Q: How does a binder grip a helical surface where greasy side chains lie right beside charged ones? It has to cover the first kind without leaving the second buried and unpartnered. The target here is an ArpU family phage transcriptional regulator, and the binder is a nanobody.

Target sequence: MVLFDVSKYEVPDPKSVDIEKTKYNVGVFLSAYLPARSRVGQPREPKVTSSFSLIPPSTANTNQGEAEEILIQNEEAKEEFDYLHNLFEKGFSVIQHPFKPEITTRRKRIFYDRYILGNSIYVTAQRLHISEDLVSQESTKSIIQFASALELLKFR

Starting nanobody: EVQLLESGGGEVQPGGSLRLSCAASGFTFSKYMMSWYRQAPGKQREWVSTILIGGTTVYAESVKGRFTISRDNAKNTLYLQMSSLRAEDTAVYYCARHTGPLRSIVGEDADVWGQGTLVTVKP

A model of the two together, with the target as the first chain:
Amino acid sequence: MVLFDVSKYEVPDPKSVDIEKTKYNVGVFLSAYLPARSRVGQPREPKVTSSFSLIPPSTANTNQGEAEEILIQNEEAKEEFDYLHNLFEKGFSVIQHPFKPEITTRRKRIFYDRYILGNSIYVTAQRLHISEDLVSQESTKSIIQFASALELLKFR
Amino acid sequence: EVQLLESGGGEVQPGGSLRLSCAASGFTFSKYMMSWYRQAPGKQREWVSTILIGGTTVYAESVKGRFTISRDNAKNTLYLQMSSLRAEDTAVYYCARHTGPLRSIVGEDADVWGQGTLVTVKP
Repeated sequence: MVLFDVSKYEVPDPKSVDIEKTKYNVGVFLSAYLPARSRVGQPREPKVTSSFSLIPPSTANTNQGEAEEILIQNEEAKEEFDYLHNLFEKGFSVIQHPFKPEITTRRKRIFYDRYILGNSIYVTAQRLHISEDLVSQESTKSIIQFASALELLKFR
Repeated sequence: EVQLLESGGGEVQPGGSLRLSCAASGFTFSKYMMSWYRQAPGKQREWVSTILIGGTTVYAESVKGRFTISRDNAKNTLYLQMSSLRAEDTAVYYCARHTGPLRSIVGEDADVWGQGTLVTVKP
């Protein structure tokens, strides 16, 4: 029962969207996605002695169970990330201007700076050499487009 | 047969706590995202919380900070620890499995539902 699959190609009237609840839903997704991305980029290592050690691991009776558990956790973390990253790419790819590719590029960059890197409107504006008003307007548009693709929109 | 069986519902005073359980059988529990939903009388069913296969948890705004979802893969059991309960939390609570390998963080794409357990927070 997925109401949202047919709406992924439509951009609803921004006046009908509850922006604050929509931002919350996008925040829920990102609160799962960003830690999952971090875990895969920094996988846990089993506790084993280096290849330079001539002494067998002294903790083999407990470390072997821990090493196996860590490998299982790394596989689960990758599977979770692959799922979330597929959703992220779906939402990010929909951020666009219908006719001007330079605006599409800027809007994607604003979204990334604001919500992936966590920069404020002020910092984003300085980093990209644009006005805060433009960052604010484009952030809202990017959130609506991202949320629409992932069926995270809330309406008034 | 794939089954989800909720338990732990009951009556509680405002500000009280309650722990719901959902026993799962007939499928590989650890391979699925699991969710709690609730439905108050006369209202639409609403999403409460989801736990992903890697252990990440997410919550609806109305329950964040008060409810904690968890799972025990060895026991094939999903939990919802509810605290600081309010009258508006009165509802039938449903355990739900999301379709694998298709997974959703929010929404109503679950393919298996439990029968529900009633939580009543006295006014």

A: Every structure and binding outcome here comes from a computational prediction, and none from an assay. Numbering runs sequentially along each chain, with no antibody scheme. In the starting model, the nanobody's CDR2 loop lies across the target's nonpolar Val28, Ala32 and Leu84 and hydrogen-bonds to its Arg39 and Glu80, while CDR1 reaches target Glu79 and Tyr83. Each trial is compared with the baseline, the best design so far.

Q: The first trial is Pro101→Asn in CDR3, where the proline has no steady contact with the target. Is that bad news for binding?

A: No, good news: predicted binding rises, and the edit joins the baseline. Asn101 only grazes target Tyr83, but binder Glu108 gains a salt bridge to target Lys154. Proline restricts the backbone, so replacing it may let the loop settle differently.

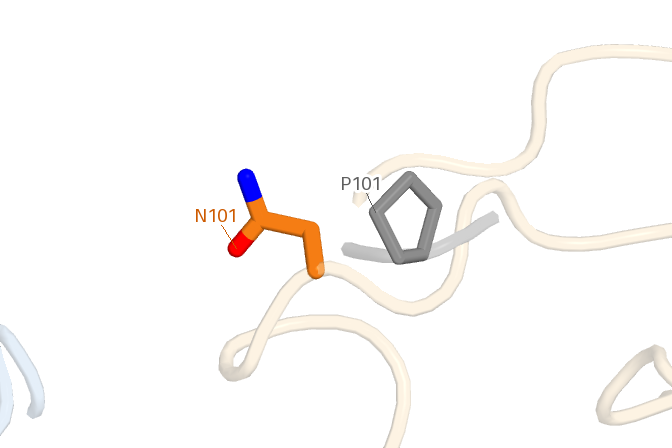
Pro101→Asn, with the old side chain gray and the new one orange; target residues, blue in these close-ups, are too distant to appear here. Here and below, any dashes link polar atoms that lie close in one sampled model; the text counts only contacts that most of the models share.

Q: Leu52 in CDR2 rests against target Glu80 and Leu84. Which way does Leu52→Gln shift affinity?

A: Downward; predicted affinity drops sharply, and the model finds no reliable binding position. Glutamine is similar in size but polar, so this spot probably needs a hydrocarbon surface against target Leu84.

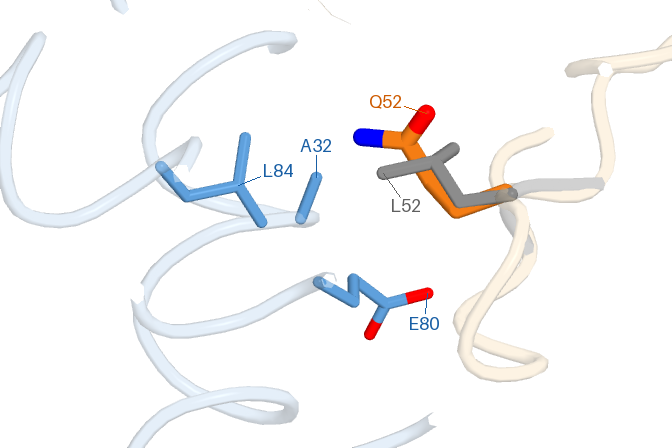
Leu52→Gln, overlaid on the baseline pose near target Ala32, Glu80 and Leu84.

Q: The backbone of binder Gly54 hydrogen-bonds to target Arg39 and Glu80, and Leu102 in CDR3 touches target Leu87 and Leu150. Up, down, or flat after Gly54→Asn/Leu102→Gln?

A: Far down in the prediction, with no trustworthy complex. Asparagine may strain the CDR2 turn, or glutamine may sit poorly among the target's leucines. This trial cannot separate the two.

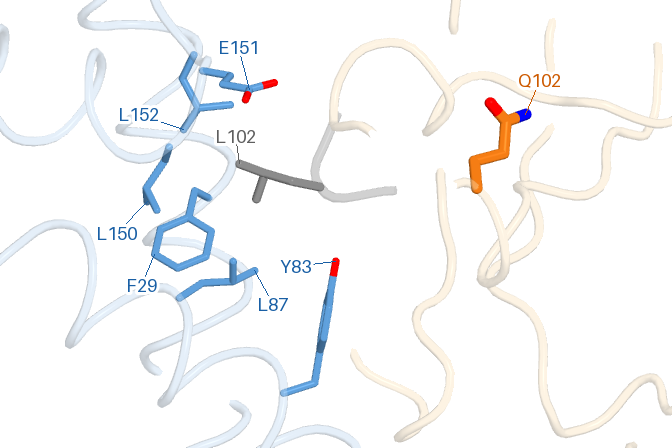
Leu102→Gln, overlaid on the baseline pose near target Phe29, Leu87, Leu150 and Leu152.

Q: Binder Leu52 meets target Glu80 and Leu84, and Val58, also in CDR2, covers target Val28 and Ala32. Does Leu52→Arg/Val58→Leu spell trouble?

A: Yes, predicted binding suffers badly, and the docking becomes uncertain. Arginine could in principle pair with target Glu80, but the glutamine result suggests that position 52 needs to stay nonpolar. The larger residue at 58 may add crowding.

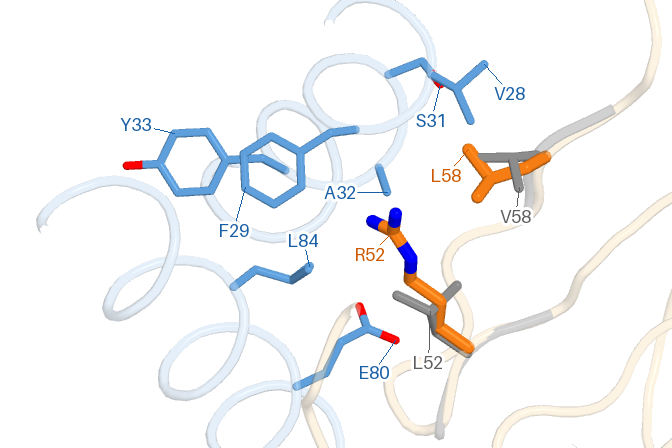
Leu52→Arg/Val58→Leu, overlaid on the baseline pose near target Val28, Ala32, Glu80 and Leu84.

Q: Val58→Tyr/Ile105→Glu changes that same valine and a CDR3 isoleucine lying against target Phe29, Tyr83 and Leu84. In which direction does affinity move?

A: Steeply downward, the model predicts, and it cannot place the binder with confidence. Burying a carboxylate among those side chains is probably costly, and tyrosine may be too large at 58. Either could be responsible.

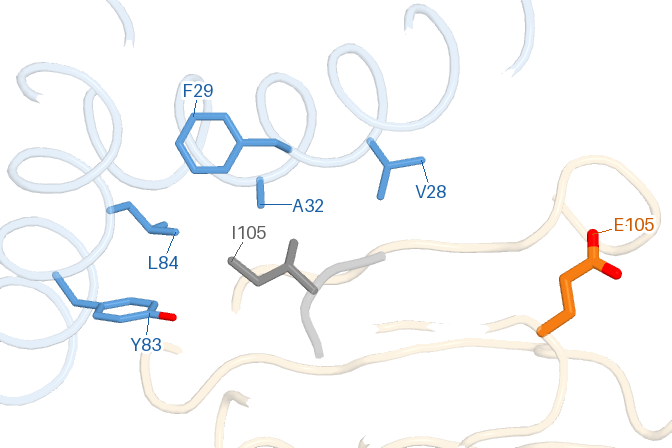
Ile105→Glu, overlaid on the baseline pose near target Phe29, Tyr83 and Leu84.

Q: Val106 in CDR3 sits against target Asn25, Val28 and Leu152. Is binding up, down, or flat after Val106→Leu?

A: About flat in the prediction, so the baseline keeps valine. Leucine touches the same residues, suggesting room for a slightly larger nonpolar group. Elsewhere, binder Leu102 gains a backbone hydrogen bond to target Tyr83, while binder Ile105 loses contact with target Phe29.

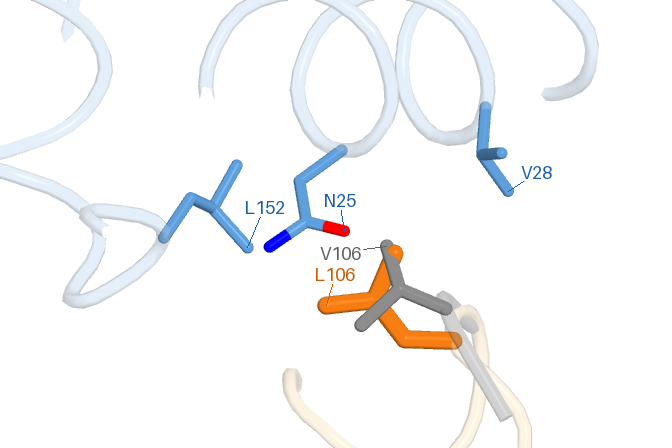
Val106→Leu beside target Asn25, Val28 and Leu152.

Q: Ser30→Gln/Val106→Lys alters that valine again, along with a CDR1 serine that just brushes target Glu76. Frankly, is it bad news?

A: Yes, modelled binding suffers greatly, and no dependable arrangement emerges. A charge pressed against target Val28 and Leu152 is the likelier cause, though the edit at 30 cannot be excluded.

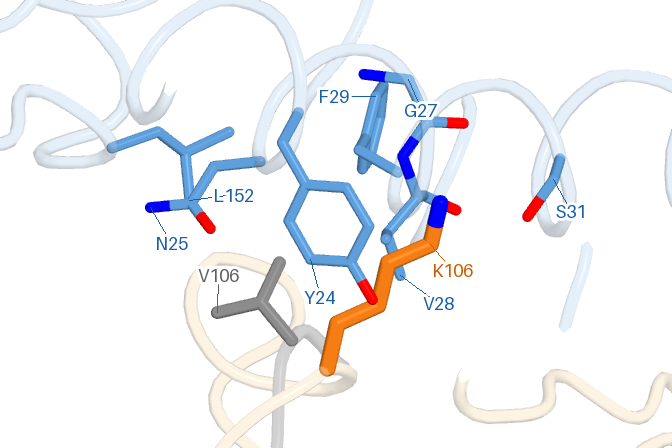
Val106→Lys, overlaid on the baseline pose near target Asn25, Val28, Phe29 and Leu152.

Q: Binder Leu52 and Ile105 both touch target Leu84, from different loops. What shift do you expect from Leu52→Lys/Ile105→Thr?

A: A large drop in predicted affinity, with the binding position unresolved. One edit adds charge and the other is smaller and more polar, so together they plausibly spoil the nonpolar cover over that leucine.

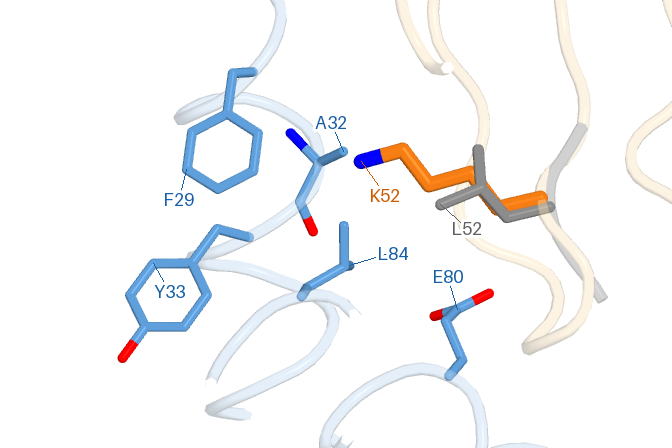
Leu52→Lys, overlaid on the baseline pose near target Phe29, Ala32, Glu80 and Leu84.

Q: Tyr59 in CDR2 makes only glancing contact with target Tyr24. Up, down, or flat for Tyr59→Trp?

A: Flat; computed binding is about the same, and the baseline stands. Tryptophan skims target Tyr24 just as lightly, so the bigger ring apparently finds little more to cover.

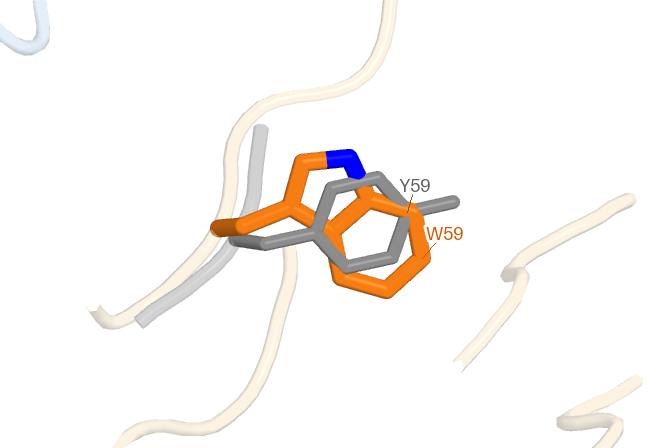
Tyr59→Trp, with no target residue near enough to be drawn.

Q: Met33 in CDR1 leans on target Tyr83, and binder Val58 on target Val28 and Ala32. Does Met33→Leu/Val58→Ala hurt?

A: Yes, predicted binding suffers severely, leaving no convincing complex. Both replacements are nonpolar, so shape probably matters too: alanine may leave a gap, and branched leucine may not reach where methionine does. Their shares of the loss are unknown.

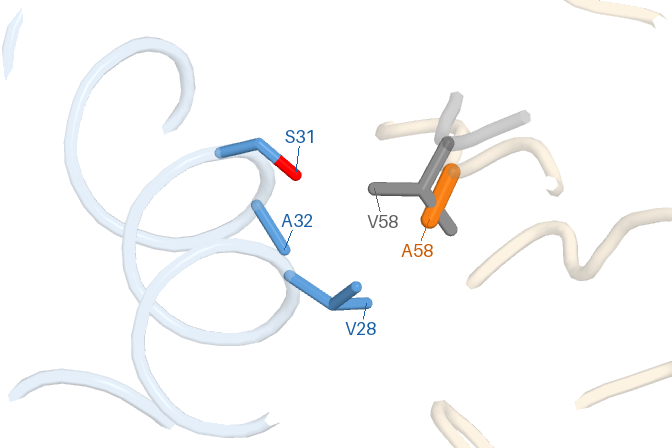
Val58→Ala beside target Val28, Ser31 and Ala32.

Q: Binder Leu102 contacts target Leu87 and Leu150. Where does Leu102→Val send affinity?

A: Upward; predicted affinity rises, and Val102 joins Asn101 in the baseline. Valine nestles against target Leu87 and Leu152, and its backbone hydrogen-bonds to target Tyr83. A shorter side chain may seat the loop better while still suiting this greasy patch.

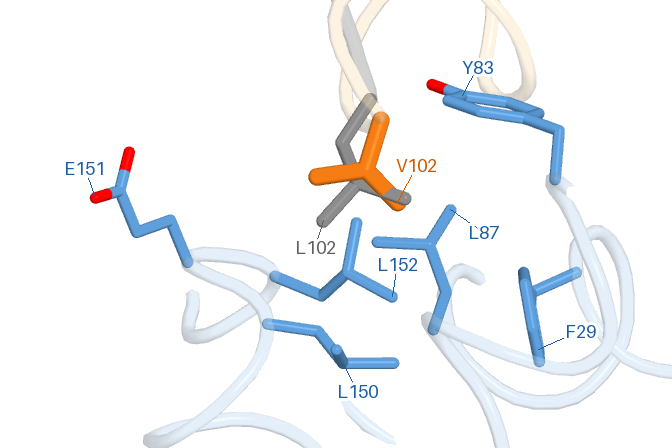
Leu102→Val among target Phe29, Tyr83, Leu87, Leu150 and Leu152.

Q: Thr56 in CDR2 touches target Ala32 and hydrogen-bonds to target Arg39 and Glu80, with its backbone also bonding to Glu80. Up, down, or flat after Thr56→Phe?

A: Down by a wide margin in the model, with no secure placement. Phenylalanine has no hydroxyl to offer those charged residues, and its ring probably crowds them.

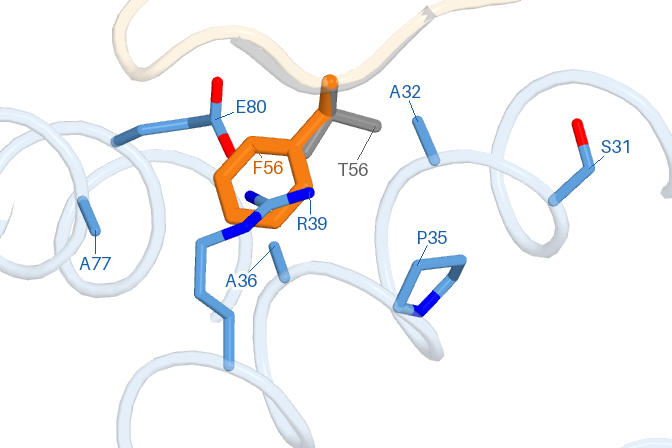
Thr56→Phe, overlaid on the baseline pose near target Ala32, Arg39 and Glu80.

Q: Gly55 in CDR2 makes a backbone hydrogen bond to target Glu80, and His98 in CDR3 has no lasting target contact. Is Gly55→Lys/His98→Gly bad news?

A: No, good news: computed binding improves, and both edits enter the baseline. Lys55 keeps the backbone bond, and Gly98 still has no steady contact. Elsewhere, binder Arg103 gains a salt bridge to target Glu151, and binder Glu108 a hydrogen bond to target Asn25. Lysine may suit the acidic surface nearby, or glycine may let CDR3 adjust, but neither can be credited alone.

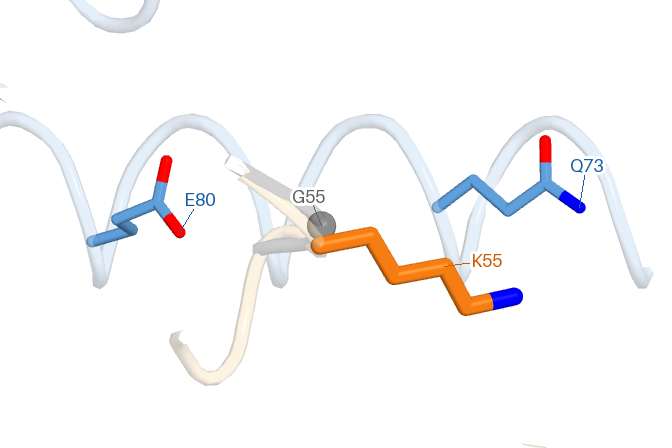
Gly55→Lys beside target Gln73 and Glu80.

Q: In this baseline, binder Ile105 only lightly touches target Val28, Phe29, Ala32, Tyr83 and Leu84. Which way does affinity go with Ile105→Tyr?

A: Downward; predicted affinity falls a long way. Tyrosine does press against target Tyr83 and Leu84, but binder Met33 loses its contact with that Tyr83, and binder Thr56 its backbone bond to target Glu80. The ring seems to act as a wedge. Light contacts on many sides can mean a space is already nearly full.

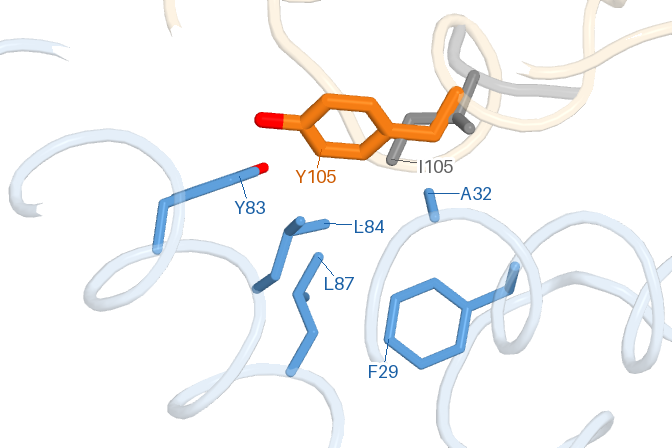
Ile105→Tyr among target Phe29, Ala32, Tyr83, Leu84 and Leu87.

Q: Back to binder Thr56, with its hydrogen bonds to target Arg39 and Glu80. Up, down, or flat after Thr56→Leu?

A: Down; modelled binding is weaker. Leucine keeps the backbone bond and lies against target Pro35, Ala36, Arg39 and Glu80. Binder Gly54 also gains a backbone bond to target Arg39, and binder Glu108 settles against target Lys154. These gains apparently fail to repay the lost hydroxyl bonds, which fits the phenylalanine result.

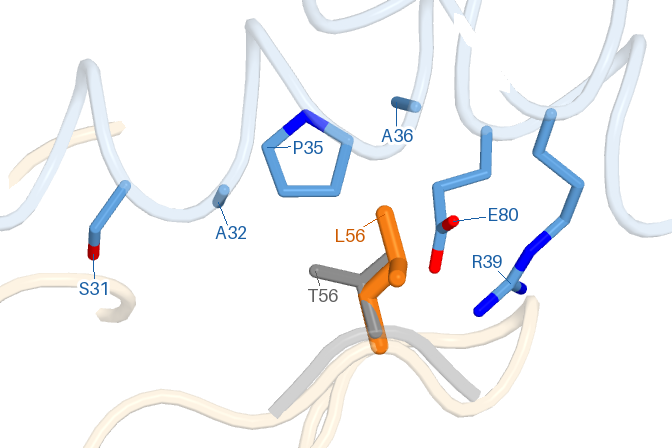
Thr56→Leu beside target Pro35, Ala36, Arg39 and Glu80.

Q: Lys31 in CDR1 forms a salt bridge with target Glu79, and binder Val106 meets target Asn25, Val28 and Leu152. Is Lys31→Tyr/Val106→Lys bad for binding?

A: Yes, predicted binding suffers heavily, and the model settles on no clear complex. Tyrosine cannot make the salt bridge, and lysine again brings charge to a largely nonpolar spot. Both trials with Lys106 fare very poorly, which is suggestive, though neither isolates it.

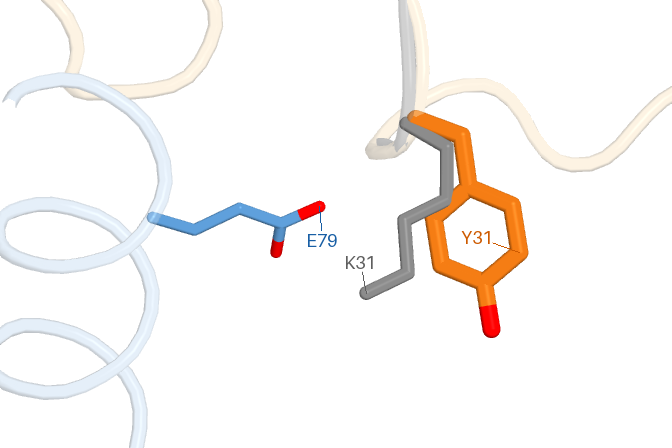
Lys31→Tyr, overlaid on the baseline pose near target Glu79.

Q: Lys31→Arg/Val58→Asn changes the binder's partner for target Glu79 and its cover over target Val28 and Ala32. What direction do you predict?

A: Downward; affinity is expected to drop. Arg31 keeps the salt bridge, and Asn58 hydrogen-bonds to the backbone of target Val28. Binder Trp47 and Val106 gain contacts with target Val28 and Phe29 respectively, but binder Arg103 loses its bridge to target Glu151. That loss and the missing valine packing may explain the drop, though either edit could contribute.

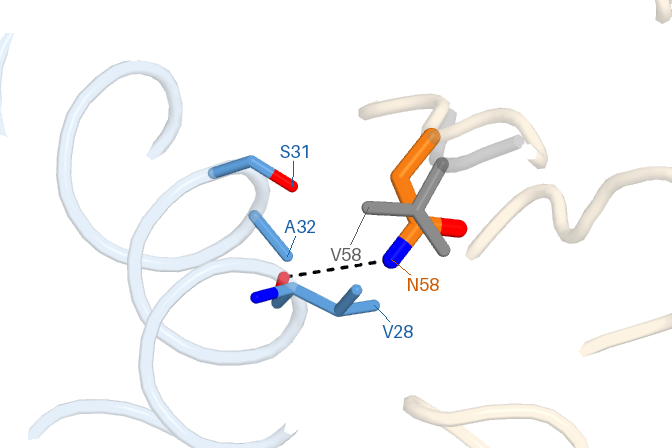
Val58→Asn beside target Val28, Ser31 and Ala32.

Q: Which design ranks highest overall?

A: The one carrying Gly55→Lys/His98→Gly/Pro101→Asn/Leu102→Val. Its predicted binding is far better than the starting nanobody's, and its interface is modelled with confidence.

Final nanobody: EVQLLESGGGEVQPGGSLRLSCAASGFTFSKYMMSWYRQAPGKQREWVSTILIGKTTVYAESVKGRFTISRDNAKNTLYLQMSSLRAEDTAVYYCARGTGNVRSIVGEDADVWGQGTLVTVKP

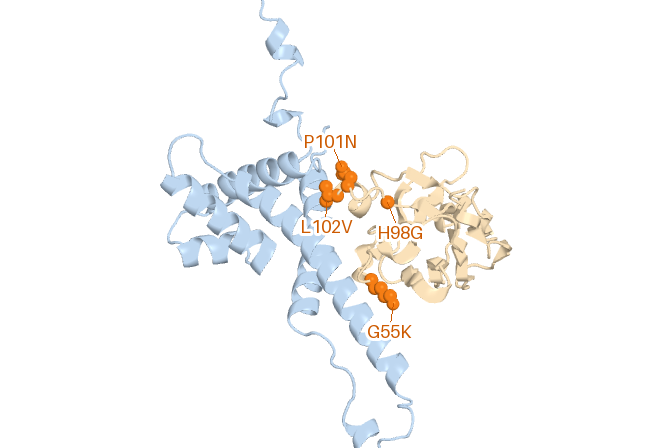
The whole final complex, with the target pale blue, the binder pale orange and the side chains that differ from the start as orange spheres.

Q: So what does this target want from a binder?

A: The predictions favor a closely fitted nonpolar core. In the binder, that means Leu52 against target Glu80 and Leu84, Val58 over target Val28 and Ala32, and Met33 on target Tyr83, though 33 and 58 are changed only in paired edits. In CDR3, they favor compact Val102 among target Phe29, Leu87, Leu150 and Leu152, isoleucine at 105, and valine or leucine at 106.

Around that core they favor polar partners. Binder Thr56 offers a small hydroxyl-bearing side chain to target Arg39 and Glu80, and the backbone from 54 to 56 also holds that glutamate. Binder Lys31, Arg103 and Glu108 meet opposite charges on target Glu79, Glu151 and Lys154 respectively. Residues with little contact can matter too, perhaps through loop shape: asparagine is preferred to proline at binder position 101, and Gly98 is favored together with Lys55.

The predictions argue against polar or charged residues at binder position 52, a bulky ring at 105, and trading the hydroxyl at 56 for more nonpolar contact. Less certainly, they also disfavor charge at 105 or 106 and a change of size or polarity at 58.